Substitutions in a nanobody directed at a putative phage excisionase

Target, a putative phage excisionase from Sphingomonadaceae: MTAETGVVHARYVRIKKFAELTGYTEKAIYHKIENGTWLQGRHYRRAPDGHICIDMEGFYRWVEGAAGPV

Starting nanobody (VHH): QVQLQESGGGLVQAGESLRLSCAASGGTFSDYSMGWFRQAPGKEREFVASIGIYGGDTYAMDFVKGRFTISRDNSKNTLYLQMNSLKPEDTAVYYCAALDELDISALEEEYDYWGQGTQVTVSS

The two are predicted to dock like this:
């Protein structure tokens, strides 16, 4: 009989962790933010300490969607 | 290692404008995200604004939003802070700082390199 374990899924992750999880480089991620491919409030948010936090649900929608911005 | 030198401070009257510059040397300026901090007499240093390595990602505190604009010119190795509609409470020593990371930060303890500061004094 195997024991069940819980898994906690972070909705928001810093750029470094996001790169580790997905295989994108940090530079590629940041470039998408800087050039407007990813939008604040949709794919990421800025925490009060200034750091970017990627919205994993926003990322999933971006990967799955065929529509352009908005 | 990068070396930073601020300039452009001075004495102005409330409502006037100043532009601060921060010249970088001794490193590759385009590798650093950059920030402006300020310290009023008797207060802790506080974050003002930051800008990412490409110049498009900016973040500023609400108390200066709409009045201050951070920018950079990587071809001149220079960071700028345009300060409009200055108020007496903007009186402080202003510091530029550099962080060897792509992501910006509002946390002063994360910044690796600092300038010596430039005094801005706003009289009523």
């Amino acid at each position: 009989m195997t024991a069940e374990t819980g898994v906690v899924h972070a909705r928001y992750v810093r750029i470094k962790k996001f790169a580790e999880l997905t295989g994108y480089t940090e530079k590629a991620i940041y470039h998408k933010i800087e050039n407007g491919t990813w939008l604040q409030g949709r794919h990421y948010r800025r925490a009060p300490d200034g750091h970017i936090c990627i919205d994993m649900e926003g990322f999933y929608r971006w990967v799955e969607g065929a529509a352009g911005p908005v | 290692q990068v070396q930073l030198q601020e300039s452009g401070g001075g004495l102005v009257q409330a409502g006037e404008s100043l532009r601060l510059s921060c010249a970088a040397s001794g490193g590759t300026f385009s590798d650093y995200s950059m920030g402006w901090f300020r310290q009023a007499p008797g207060k802790e240093r506080e974050f003002v604004a930051s800008i990412g390595i490409y110049g498009g990602d900016t973040y500023a505190m609400d108390f200066v939003k709409g009045r201050f604009t951070i920018s950079r010119d990587n071809s001149k190795n220079t960071l700028y802070l345009q300060m409009n509609s200055l108020k007496p409470e903007d009186t402080a020593v202003y510091y530029c700082a550099a962080l060897d990371e792509l992501d910006i930060s509002a946390l002063e303890e994360e910044y690796d390199y600092w300038g010596q500061g430039t005094q801005v004094t706003v009289s009523s």

The site combined a helical face of the target, bearing E26, K27, Y30, H31, I33 and E34, with a strand-and-loop region running from R46 to I52. In the starting design, CDR2 lay against target Y30, H31, E34, R46 and G50, while CDR3 reached from the helix to target D49, H51 and I52. Residues are numbered sequentially along each chain, not by an antibody scheme, and all substitutions were in the binder. None of these nanobodies was made or assayed, so every structure and outcome is a prediction.

The first variant introduced Y54->W in CDR2 and A106->T in CDR3. Y54 had rested against target Y30, H31 and E34, and A106 had shared a backbone hydrogen bond with target D49. The variant was a better predicted binder than the start and became the parent, the design on which further substitutions were made. W54 also reached target K27, while T106 added a hydrogen bond to the D49 backbone. Either the broader ring or the new hydroxyl could have helped.

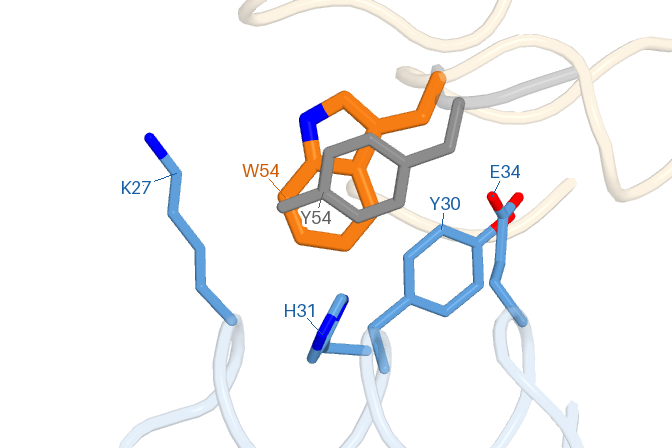
Y54->W beside target K27, Y30, H31 and E34, with the old side chain gray, the new one orange and target residues blue. Here and below, any dashes link polar atoms that lie close in one sampled model; the description keeps to bonds found in a majority of the models.

Next came Y59->L in CDR2 and I104->P in CDR3. In the parent, Y59 only grazed target R46, while I104 touched target G50 and hydrogen-bonded through its backbone to H51. The pair came out ahead in the prediction and was carried forward. L59 settled against target R46 and G50, whereas P104 made only faint contacts. Leucine may have fitted better, and proline may have stiffened the loop.

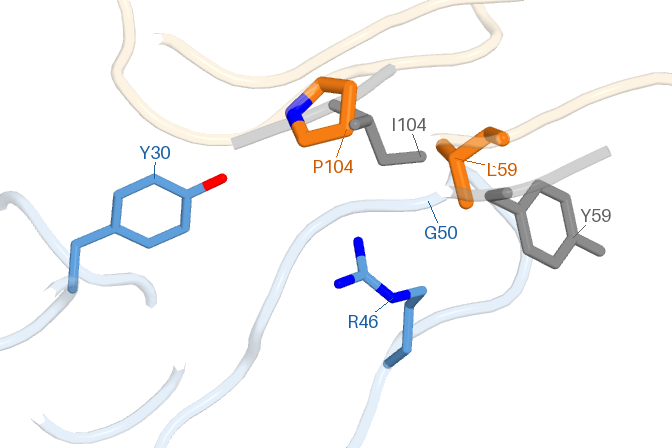
Y59->L and I104->P with target Y30, R46 and G50.

G56->W replaced a CDR2 glycine that scarcely reached target E34. This gave a better predicted binder, which became the parent. W56 lay across target Y30, I33 and E34, probably covering hydrophobic helix surface that glycine had left exposed.

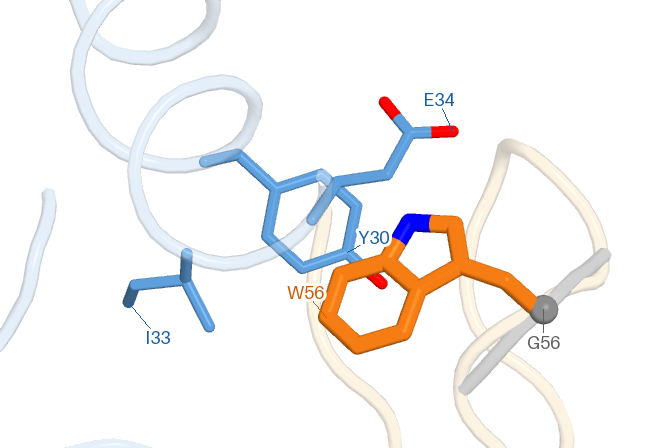
G56->W with target Y30, I33 and E34.

D57->G was paired with S105->T. D57 had formed a hydrogen bond to target Y30 and a salt bridge with R46, and S105 had touched target H51. The variant fell far behind the parent in the prediction. G57 offered only a backbone hydrogen bond to target E34, while T105 kept the H51 contact and bonded to the target D49 backbone. Losing the aspartate's link between the two parts of the site was a likely cause, though it was not isolated.

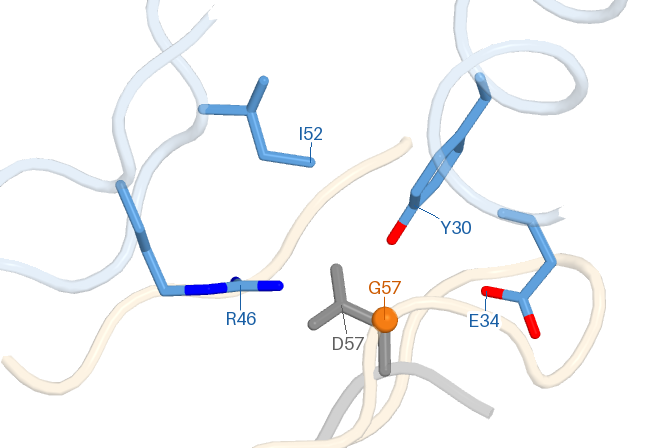
D57->G with target Y30, E34, R46 and I52.

W54->Y and W56->S changed the tryptophans that together covered target K27, Y30, H31, I33 and E34. The result was a much poorer predicted binder, and the parent stayed. Y54 touched only target Y30 and E34, and S56 hydrogen-bonded to E34. That polar contact apparently could not replace broad aromatic coverage of the helix.

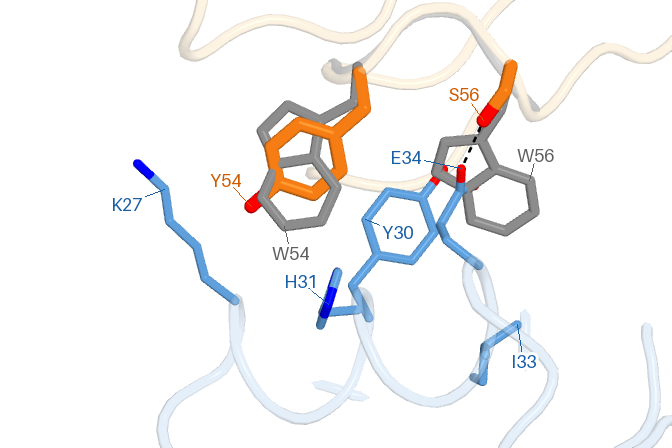
W54->Y and W56->S with target K27, Y30, H31, I33 and E34.

Another CDR2 variant combined G52->T and L59->V. G52 had just brushed target Y30, and L59 had lain against target R46 and G50. It came out far behind in the prediction and was dropped. The complex could not be modelled reliably, so no contacts were available to explain the result.

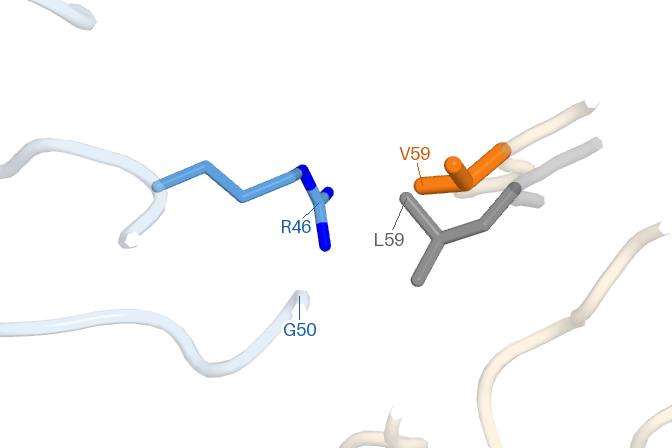
L59->V with target R46 and G50.

In CDR3, E101->H and L107->Y replaced a glutamate salt-bridged to target R14 and a leucine touching target D49. This was a poorer predicted binder and was not kept. H101 hardly reached R14, Y107 remained against D49, and binder W54 lost contact with target E34. The missing charge pair was a plausible cause, although the tyrosine may have contributed.

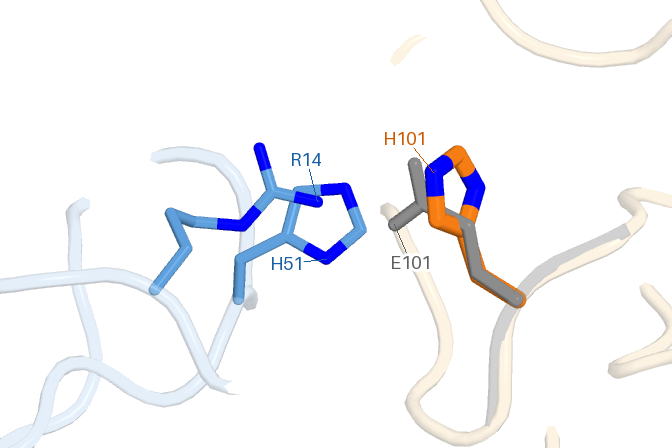
E101->H with target R14 and H51.

D103->E was tried with L107->R. D103 had nestled against target H51 and I52, hydrogen-bonding to the former and to the backbone of the latter, while L107 lay by target D49. The prediction put this variant far behind the parent. E103 retained those bonds and gained a salt bridge with target R14, and R107 still touched D49. However, binder L102 lost its backbone bond to target Y30, and binder S105 left H51, suggesting that the longer side chains displaced CDR3.

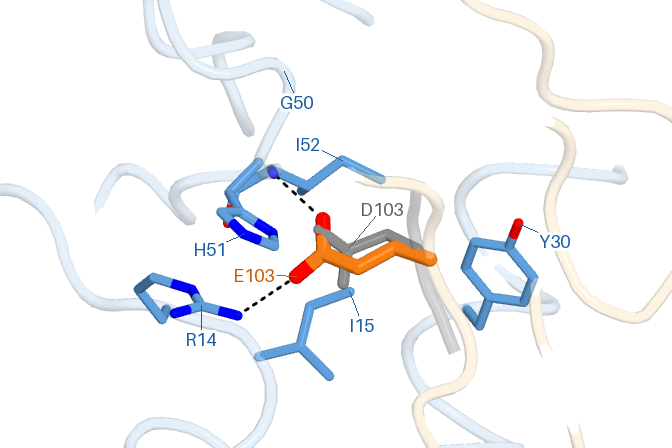
D103->E with target R14, I15, Y30, G50, H51 and I52.

L107->R was also combined with I53->R, at positions that had touched target D49 and Y30, respectively. A much poorer predicted binder resulted, leaving the parent unchanged. R107 stayed against D49, but R53 found no lasting partner. Binder W54 lost target H31 and E34, and binder L102 lost target K27. A long, charged residue at 53 may have unsettled the packing along the helix.

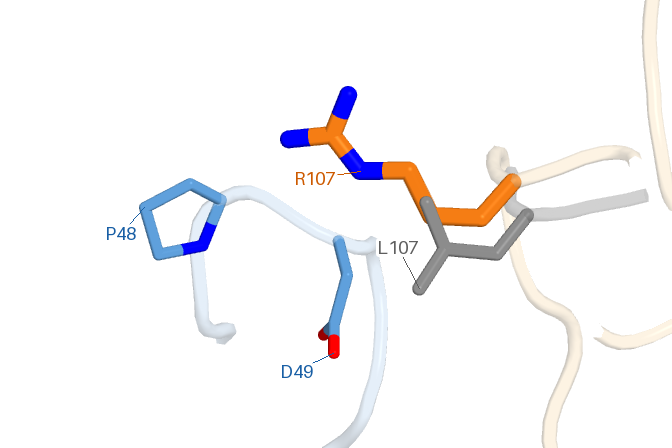
L107->R with target P48 and D49.

S105->V alone altered the serine resting against target H51. It came out behind in the prediction and was set aside. V105 still touched H51, but binder D103 lost both its hydrogen bond and its packing with that histidine. The branched side chain probably disturbed this neighboring interaction.

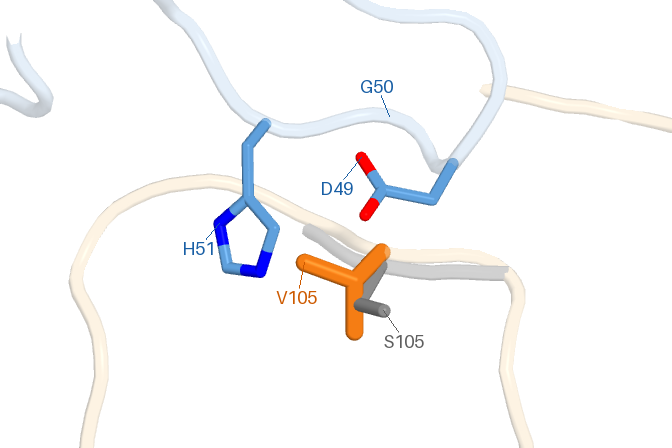
S105->V with target D49, G50 and H51.

D57->S and L102->I followed. D57 had linked target Y30 and R46, while L102 had contacted target E26, K27 and Y30, with a backbone hydrogen bond to Y30. The variant was a far poorer predicted binder than the parent. No dependable binding arrangement emerged, so lost charge at 57 and altered branching at 102 remained only possible explanations.

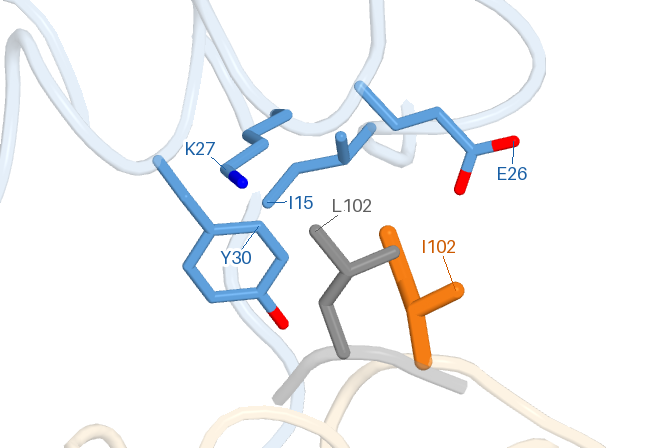
L102->I with target I15, E26, K27 and Y30.

L107->N exchanged the leucine beside target D49 for a polar amide. The variant was about level with the parent in the prediction, and the parent was retained. N107 made no persistent contact with the target, and binder L59 lost its contact with target R46. The leucine at 107 therefore seemed to contribute little.

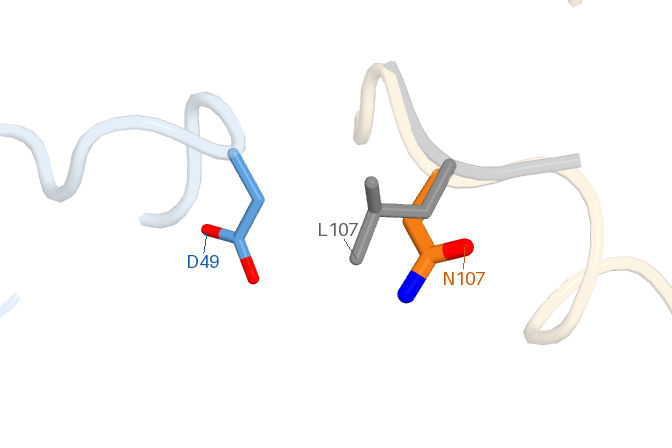
L107->N with target D49.

I53->L and D103->S changed the isoleucine against target Y30 and the aspartate bonded to target H51 and I52. In the prediction this pair finished far behind, and it was discarded. L53 only skimmed Y30, S103 touched Y30 in place of H51 and I52, and binder S105 also lost H51. Loss of the hydrogen bonds to the target strand probably mattered, perhaps along with looser packing at 53.

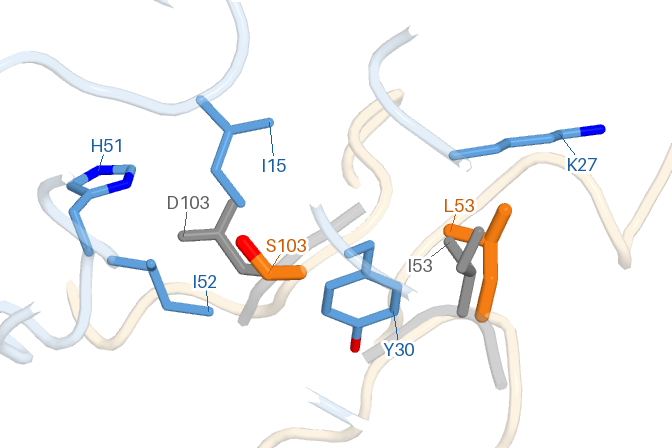
I53->L and D103->S with target I15, K27, Y30, H51 and I52.

D57->T and L59->R altered two neighbors of target R46: D57 had paired with it and bonded to target Y30, and L59 had touched it and target G50. The variant was a much poorer predicted binder and was not adopted. Its placement on the target was too uncertain to assign contacts. Removing a negative charge and adding a positive one near R46 may have caused repulsion.

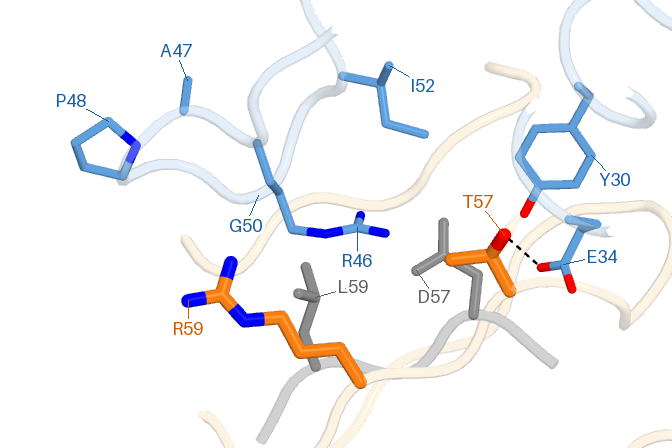
D57->T and L59->R with target Y30, E34, R46, A47, P48, G50 and I52.

P104->N replaced a proline in only glancing contact with target Y30, R46, G50 and H51. It came out behind the parent in the prediction. Yet N104 touched G50 and hydrogen-bonded through its backbone to H51, much as the original isoleucine had. The contacts did not explain the outcome, which suggested that proline served mainly to shape the loop.

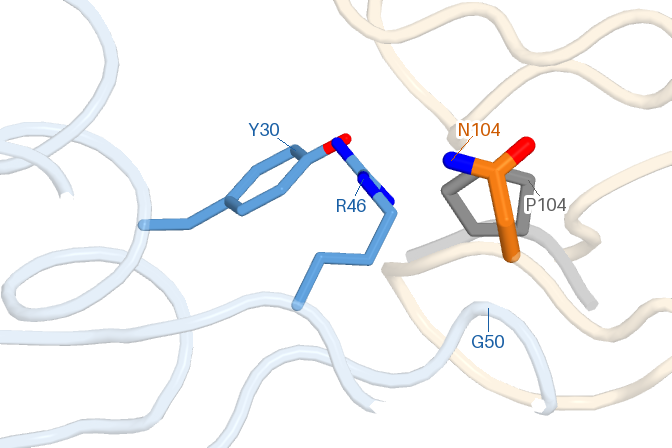
P104->N with target Y30, R46 and G50.

G52->S was combined with D103->E. G52 had been marginally in contact with target Y30, and D103 had held target H51 and I52. This produced a far poorer predicted binder than the parent. Both new residues touched Y30, while binder I53 lost it. E103 kept the hydrogen bonds and paired with target R14, and binder E101 shifted from R14 to target K16, near the like-charged target E26. Crowding at Y30 or the rearranged charges could have been responsible.

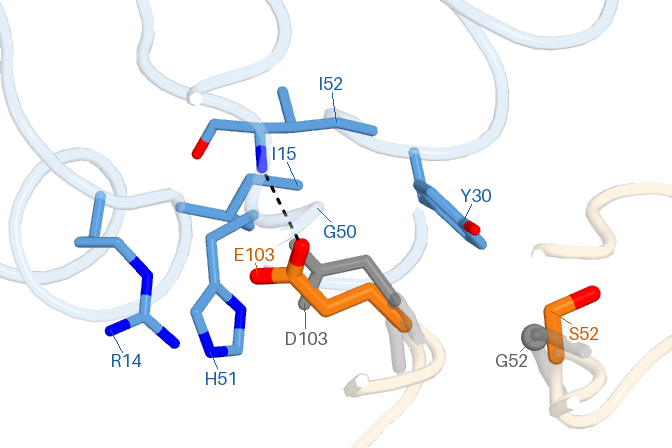
G52->S and D103->E with target R14, I15, Y30, G50, H51 and I52.

The best design overall was the third variant, carrying Y54->W, G56->W, Y59->L, I104->P and A106->T. It was a far better predicted binder than the start, with a confidently modelled interface.

Final nanobody: QVQLQESGGGLVQAGESLRLSCAASGGTFSDYSMGWFRQAPGKEREFVASIGIWGWDTLAMDFVKGRFTISRDNSKNTLYLQMNSLKPEDTAVYYCAALDELDPSTLEEEYDYWGQGTQVTVSS

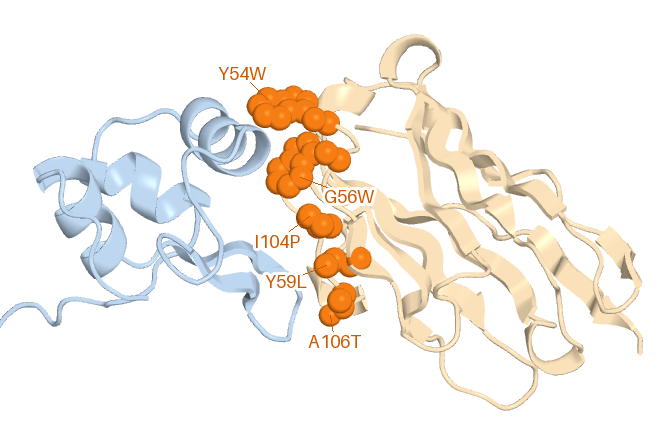
The whole final complex, with the target pale blue, the binder pale orange and side chains that differ from the start as orange spheres.

On the target helix around Y30, the predictions favored broad hydrophobic coverage from binder W54 and W56, alongside I53 and L102, with the clearest evidence for W56. Around this patch they favored acidic binder residues: D57 for target Y30 and R46, E101 for target R14, and the short D103 for target H51 and I52. They also favored leucine at 59 and a CDR3 with proline at 104, a small serine at 105 and threonine at 106 against target D49, while position 107 tolerated asparagine.

The predictions disfavored valine at 105 and asparagine at 104. They also went against variants that shrank the tryptophans, removed those acids, lengthened D103, enlarged G52 or brought arginine into the interface, although these lessons rested on paired substitutions. Added hydrogen bonds or salt bridges did not rescue variants in which existing packing was disturbed.